# Substitutions in a minibinder against a class IV aminotransferase

The target is a class IV aminotransferase from flowering plants (Mesangiospermae), possibly a single domain of it.

Target sequence: MSNCRYLVTNGVISQTSDVPPVASFLEAHPGAYTTSRTHGTAARVLFWERHLRRLVESARILAETKPEYLFGTENARISSYSASPSSWDSIVRPVVNDSLRNVLPVALEGRNVGEELAITSLVSGNVNIREENREKERIFHAFDVYLHIGVYVPPVFGTEGSSAHLAVVGPGRDTADAKFSQWVRKA

Starting binder sequence: MFEEIDLEGKNKPDIDDDELIEEVILYLIKNGIIKEKEADAYAFREGDKIIILLSVDGKEYKVRVKL

Nothing here has been assayed: every structure and every effect on binding is a model's prediction.

1. Is the p.Glu4Tyr/p.Glu8Val/p.Ser55Ala variant expected to keep, gain or lose binding? It is likely to gain, and replaces the starting binder as the parent for what follows. In the binder's first strand, Glu4 only grazes the target, whereas Tyr4 rests against target Gly172. Val8 keeps the backbone hydrogen bond that Glu8 makes to target Gly158, and position 55 has no lasting contact either way. The binder shifts, bringing its Tyr42 onto target Trp183. Added aromatic packing may help, though no substitution is tested alone.

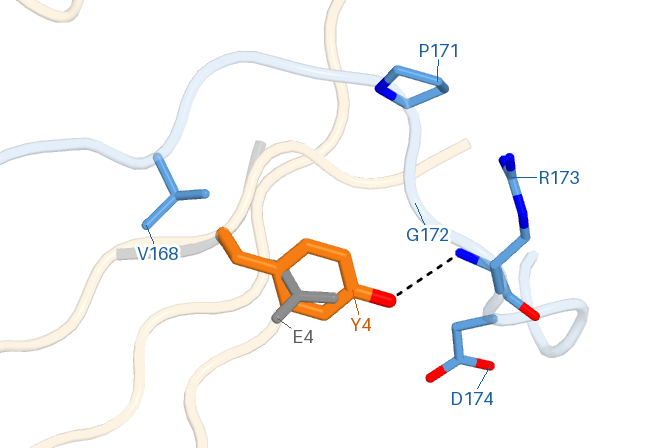
The p.Glu4Tyr site near target Val168, Pro171 and Gly172, with the old binder laid onto the new pose (old side chain gray, new one orange, target residues blue). The close-ups each come from a single predicted structure, whose polar contacts are dashed; the text counts only contacts that most of the models share.

2. Does p.Phe2Tyr/p.Pro13Val/p.Asp40Asn improve affinity? Yes, predicted affinity improves, and this variant becomes the parent. The contacts do not say why. The binder's residue 2 remains peripheral, and Val13 lies against target Pro155 just as Pro13 does. Asn40 gives up its predecessor's contact with target Val184, and the binder's Tyr42 leaves target Trp183 as the pose moves. Those two contacts appear dispensable.

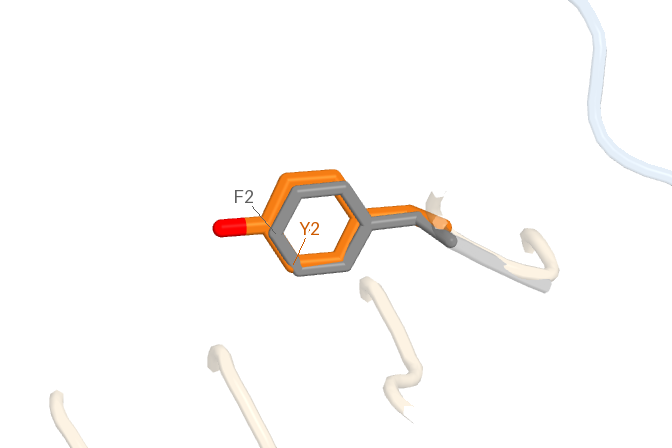
The p.Phe2Tyr site, with the old binder laid onto the new pose and no target residue close enough to draw.

3. If the binder carried p.Val8Asn/p.Glu23Asp/p.Phe44Glu, would binding get stronger? No, it is predicted to weaken sharply, with no reliable bound structure, so the parent stays. In the parent's first helix, Glu23 hydrogen-bonds to target His39 and Tyr152 and lies against target Pro155 and Phe157. Aspartate, one carbon shorter, may not reach as well. The binder's Val8 also contacts target Gly158 and Glu160, while replacing its Phe44, which is off the interface, could disturb its own fold.

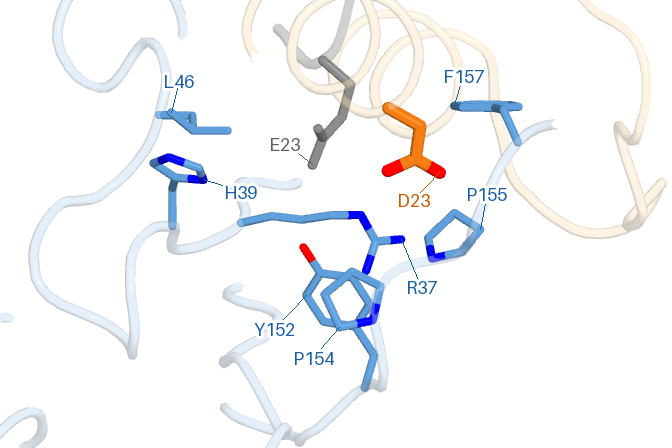
The p.Glu23Asp site, with target Arg37, His39, Tyr152, Pro155 and Phe157.

4. Does p.Glu3Thr/p.Val8Asn/p.Asp17Trp tend to improve or spoil binding? In the model it spoils it badly, leaving no trustworthy pose, and is dropped. The parent's Glu3 only brushes the target and its Asp17 makes no lasting contact, so suspicion falls on Asn8, shared with the previous variant. Asparagine favors strands less than valine does and might loosen the binder's backbone pairing with target Gly158.

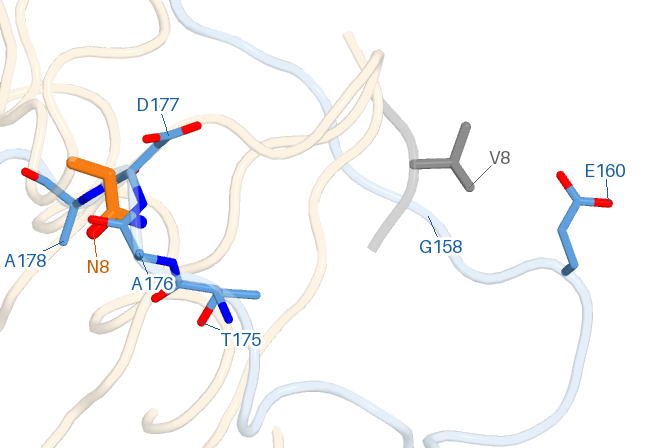
The p.Val8Asn site near target Gly158 and Glu160, with the variant laid onto the parent's pose.

5. How does predicted affinity change with p.Tyr4Lys/p.Val24Leu/p.Arg45Tyr? It falls steeply, the binder cannot be placed with confidence, and the parent stands. The parent's Tyr4 now lies against target Ala167 and Val168, a nonpolar patch that lysine probably suits less well. Its helical Val24 touches target Phe157, where a larger leucine might crowd the fit. Its Arg45 has no regular target partner.

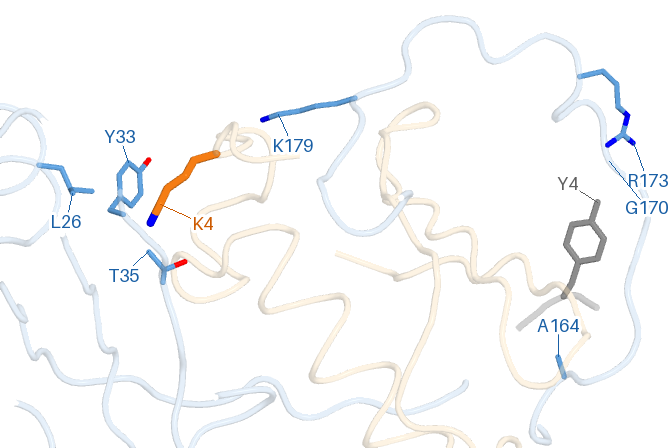
The p.Tyr4Lys site near target Ala164, Gly170 and Arg173, with the variant laid onto the parent's pose.

6. Should p.Leu7Ala/p.Asp18Lys/p.Glu22Arg keep, gain or lose binding? It is likely to lose a great deal, and is set aside without a credible pose. Alanine removes most of the binder side chain that leans on target Phe157 from position 7. In the parent's helix, Asp18 sits near target Arg54, and Glu22 touches target Phe47 and hydrogen-bonds to target His51. Making both positive beside this arginine-rich surface plausibly causes repulsion.

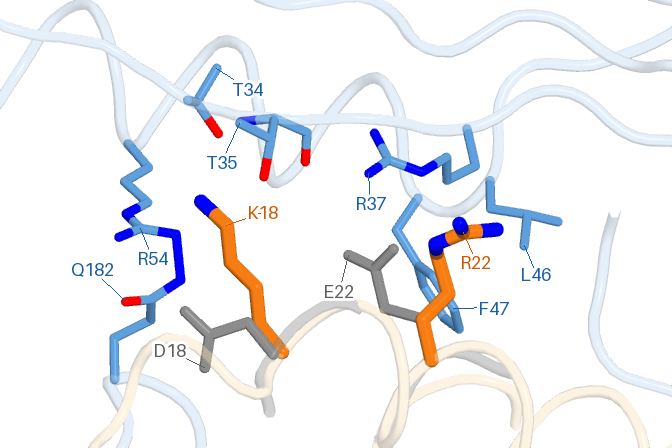
The p.Glu22Arg and p.Asp18Lys sites near target Arg37, Phe47 and Arg54, with the variant laid onto the parent's pose.

7. Is affinity any better with p.Asp6Glu/p.Gly9Asn/p.Glu19Gln? Yes, it is predicted to improve, and this is the new parent. The binder's strand positions 6 and 9 only skim the target, before and after. In its helix, Glu19 has a hydrogen bond to target Thr35 and a salt bridge to target Arg37, whereas neutral Gln19 simply rests against that threonine. As the pose adjusts, the binder's Glu23 takes over the salt bridge and its Val13 reaches target Val153. The target's Arg37 may be well served by a single acidic partner.

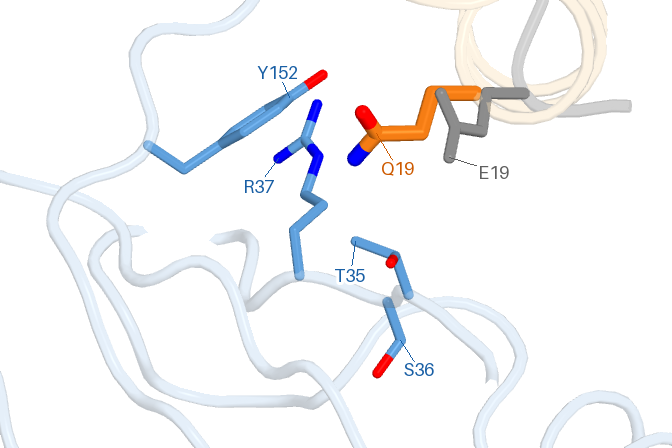
The p.Glu19Gln site, with target Thr35, Ser36, Arg37 and Tyr152.

8. Would p.Ile15Leu/p.Lys37Asp/p.Tyr42Asp make binding stronger? Yes, the model expects so, and all three substitutions are carried forward. In a binder loop, Leu15 keeps the isoleucine's contact with target Pro155 and adds target Tyr152. The binder's Asp37 touches target Phe47 as the lysine does, but also gains a hydrogen bond, involving backbone, with target Arg50. An acid plausibly suits that positive neighborhood better. Position 42 stays off the interface, and the binder's Val65 replaces its Leu20 against target Phe157 as the pose shifts.

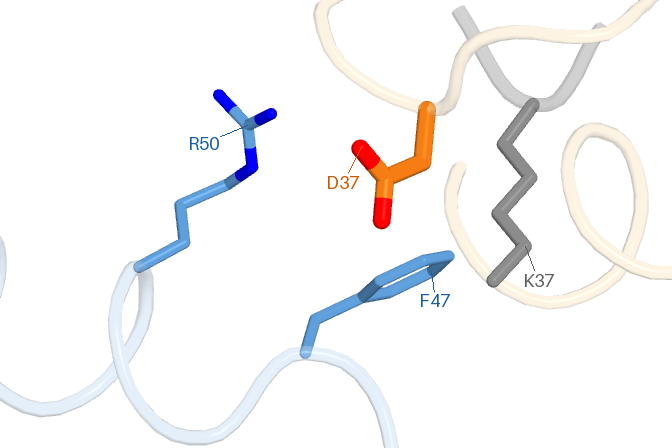
The p.Lys37Asp site, with target Phe47 and Arg50.

9. Does p.Asn9Ser/p.Glu22Arg/p.Tyr27Gln help or harm binding? It is predicted to do severe harm, with no dependable pose, and is discarded. The parent's Asn9 is only marginally in contact, so the helix substitutions are likelier causes. Arginine again displaces the binder's Glu22 from beside target Phe47 and His51, and glutamine removes the Tyr27 ring that the binder sets against target Phe157.

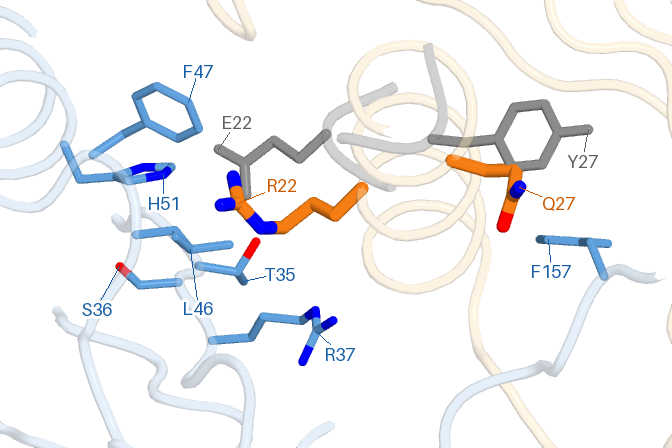
The p.Glu22Arg and p.Tyr27Gln sites, with target Arg37, Phe47, His51 and Phe157.

10. What happens to predicted affinity with p.Asn9Trp/p.Asn11Phe/p.Glu38Tyr? It falls a long way, and the parent is retained. The binder's Trp9 gains packing against target Pro155 and Phe157. However, its loop residue Asn11 hydrogen-bonds to the backbone of target Pro154 and Val156, and Phe11 keeps only a backbone link to the latter. Its Tyr38 touches target Phe47 and Arg50 but cannot form the glutamate's salt bridge to that arginine, and its Asp37 loses its hydrogen bond there too. Aromatic bulk seems a poor trade for these polar contacts.

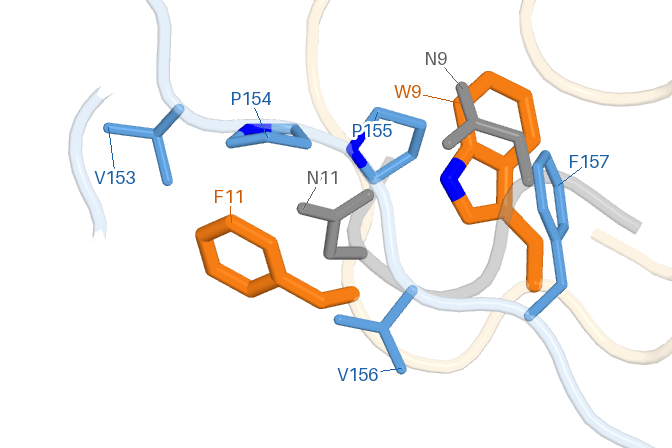
The p.Asn11Phe and p.Asn9Trp sites, with target Val153 through Phe157.

11. Is p.Val13Ile/p.Glu22Gln/p.Glu23Asp likely to keep, gain or lose binding? A large loss is predicted, so it goes no further. Much survives: the binder's Ile13 still touches target Val153 and Pro155, and its Gln22 keeps target Phe47 and His51 while adding a hydrogen bond to the backbone of target Thr35. Its Asp23 retains the salt bridge to target Arg37 but loses both hydrogen bond and packing with target Tyr152. That shorter reach may be the problem, along with the charge removed at binder position 22.

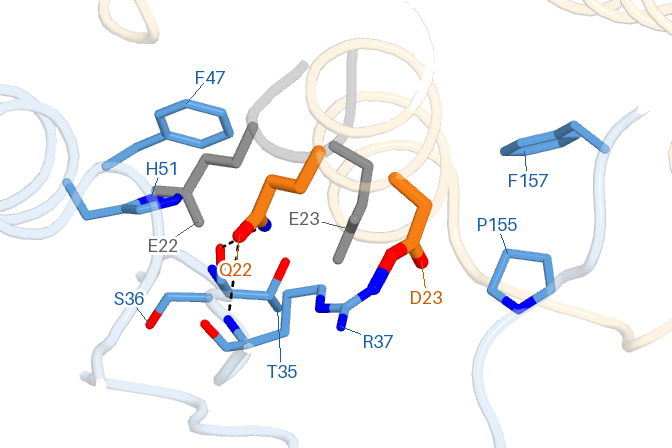
The p.Glu23Asp and p.Glu22Gln sites, with target Thr35, Arg37, Phe47, His51 and Phe157.

12. Does affinity improve with p.Leu7Ser/p.Asn9Phe/p.Glu23Phe? No, predicted affinity drops heavily, no convincing pose emerges, and the parent stays. At binder position 23, phenylalanine can supply neither the salt bridge to target Arg37 nor the hydrogen bond to target Tyr152. Small, polar Ser7 probably also covers target Phe157 poorly, and a ring at the binder's lightly engaged position 9 does not rescue the combination.

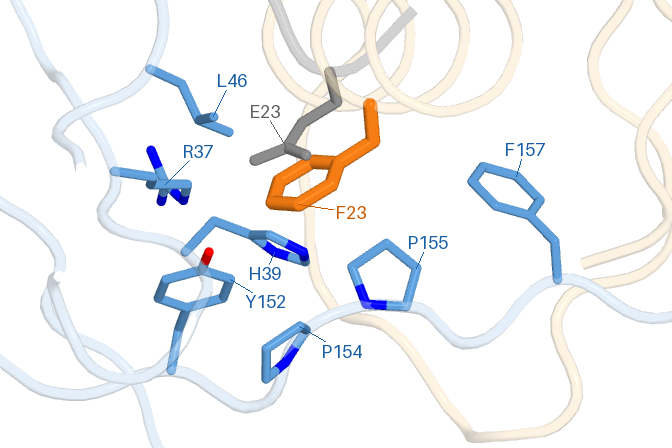
The p.Glu23Phe site, with target Arg37, Tyr152, Pro155 and Phe157.

13. With p.Leu7Met/p.Asp18Gln/p.Glu38Lys, would the binder hold on more tightly? No, its modelled binding weakens greatly, and the variant is rejected. The binder's Met7 still meets target Phe157, but Gln18 loses the salt bridge to target Arg54, and Lys38 loses the one to target Arg50. In the shifted pose, the binder's Glu23 also parts from target Arg37. New packing by its Tyr4 and Asn9 apparently cannot offset the lost charge pairing.

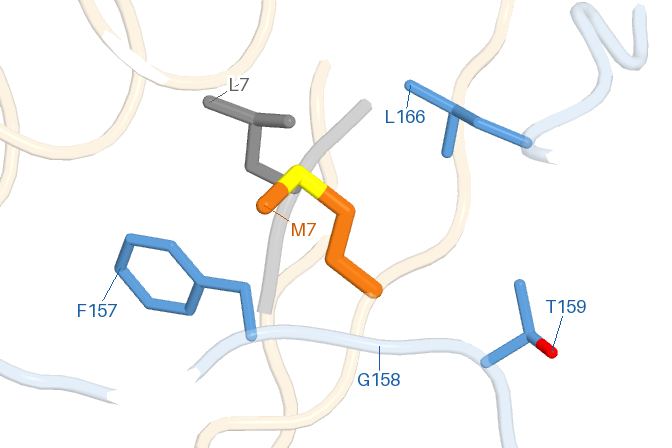
The p.Leu7Met site, with target Phe157, Gly158, Thr159 and Leu166.

14. Does p.Asn9Val/p.Lys10Glu/p.Val65Ile improve binding or spoil it? In the prediction it seems to do neither, so the parent is kept. The binder's Glu10 preserves the backbone hydrogen bond to target Val156, which needs no particular side chain. Around target Phe157, the binder's Val9 and Leu20 gain contact while its positions 10 and 65 lose it. These exchanges may roughly cancel.

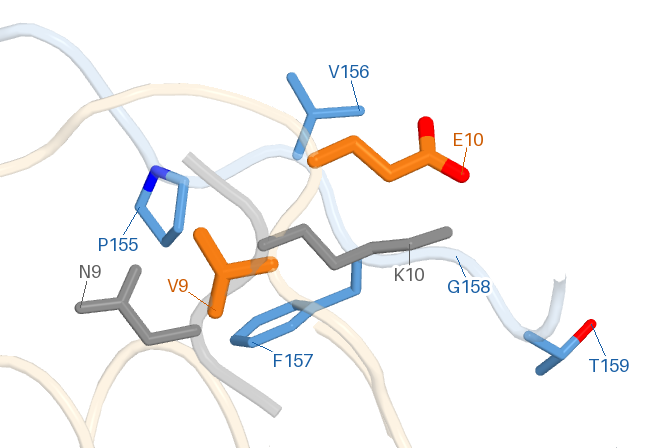
The p.Lys10Glu and p.Asn9Val sites, with target Pro155 through Thr159.

15. Where does p.Glu6His/p.Glu23Tyr/p.Tyr27Val take predicted affinity? Far down, leaving the parent in place. The binder's His6 reaches target Val169, and its Val27 still touches target Phe157, though with a smaller side chain. Its Tyr23 packs broadly and hydrogen-bonds to target Tyr152 and the backbone of target Thr38, yet has no charge to pair with target Arg37. The binder also loses its links from Leu15 to target Tyr152 and from Asp37 to target Arg50. The missing salt bridge may matter more than the added surface.

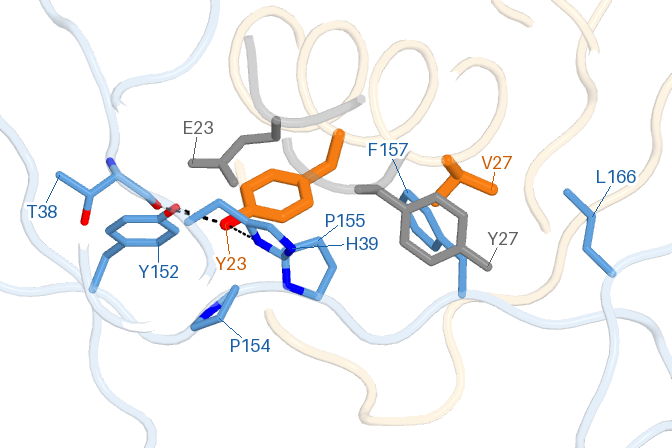
The p.Glu23Tyr and p.Tyr27Val sites, with target Thr38, Tyr152, Pro155 and Phe157.

16. Is p.Val8Thr/p.Asn9Gly/p.Val13Phe expected to keep, gain or lose binding? It is likely to lose much of it, and is not carried forward. The binder's Thr8 keeps the backbone bond to target Gly158 but no longer touches target Glu160, and Gly9 stays marginal. Its Phe13 leaves target Pro155 and spans target Val151 to Val153. Nearby, the binder's Lys10 loses packing and its Asn11 loses the hydrogen bond to target Pro154. The large ring may be pushing this loop out of place.

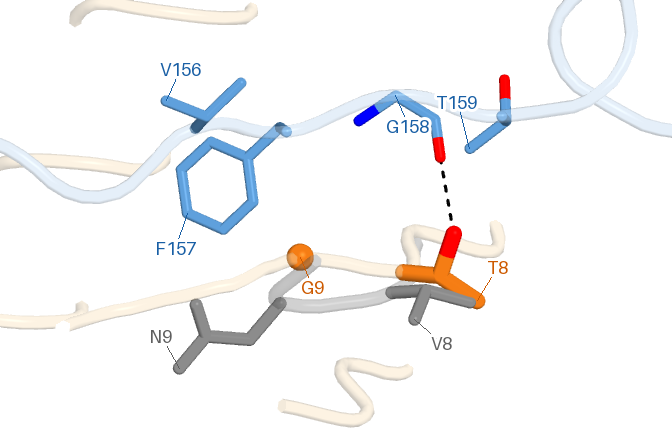
The p.Val8Thr and p.Asn9Gly sites near target Val156 through Thr159, with the old binder laid onto the new pose.

17. Does p.Glu6Ile/p.Glu23Asp/p.Glu38Asp raise affinity? No, predicted affinity plunges, the pose is unreliable, and the parent remains. The binder's Glu6 has little contact to lose. Its Glu23 and Glu38, however, form salt bridges to target Arg37 and Arg50 respectively. Aspartate keeps the charge but shortens both side chains, suggesting that reach matters too.

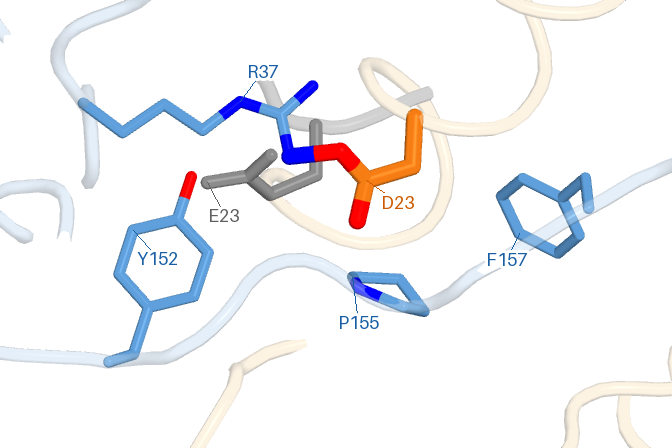
The p.Glu23Asp site, with target Arg37, Tyr152, Pro155 and Phe157.

The best design overall is variant 8, which combines the substitutions of variants 1, 2, 7 and 8. It has a confidently modelled interface and is predicted to bind far better than the starting binder.

Final binder sequence: MYEYIELVNKNKVDLDDDQLIEEVILYLIKNGIIKEDEANADAFREGDKIIILLAVDGKEYKVRVKL

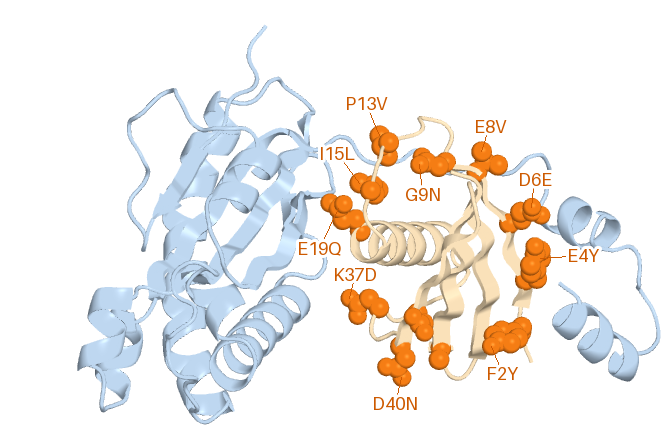
The whole final complex, with the target pale blue, the binder pale orange and side chains that differ from the start as orange spheres.

What does this target want from a binder? Substitutions always came in threes, so preferences at single positions are inferences. Along the target's loop from Val153 to Glu160, the predictions favor backbone hydrogen bonds from binder positions 8 and 10, with valine at 8, asparagine at 11 and modest nonpolar side chains at 13 and 15. They favor covering target Phe157 with the binder's Leu7, Val24 and Tyr27. The binder's Ile25 and Leu26 supply nonpolar contact with target Phe47 and Leu46 respectively, though neither was varied.

The target's basic face favors acids: binder Asp18 for target Arg54, Glu22 for target His51, and Asp37 and Glu38 for target Arg50. The strongest pattern is at binder position 23, where glutamate reaches both target Arg37 and Tyr152, and every variant replacing it fares far worse. Neutral glutamine is acceptable at binder position 19, and positions 9 and 10 tolerate some change. The predictions argue against shortening the binder's Glu23 or Glu38, placing positive charges at 18, 22 or 38, shrinking Leu7 or Tyr27, and putting aromatic rings at 11, 13 or 23.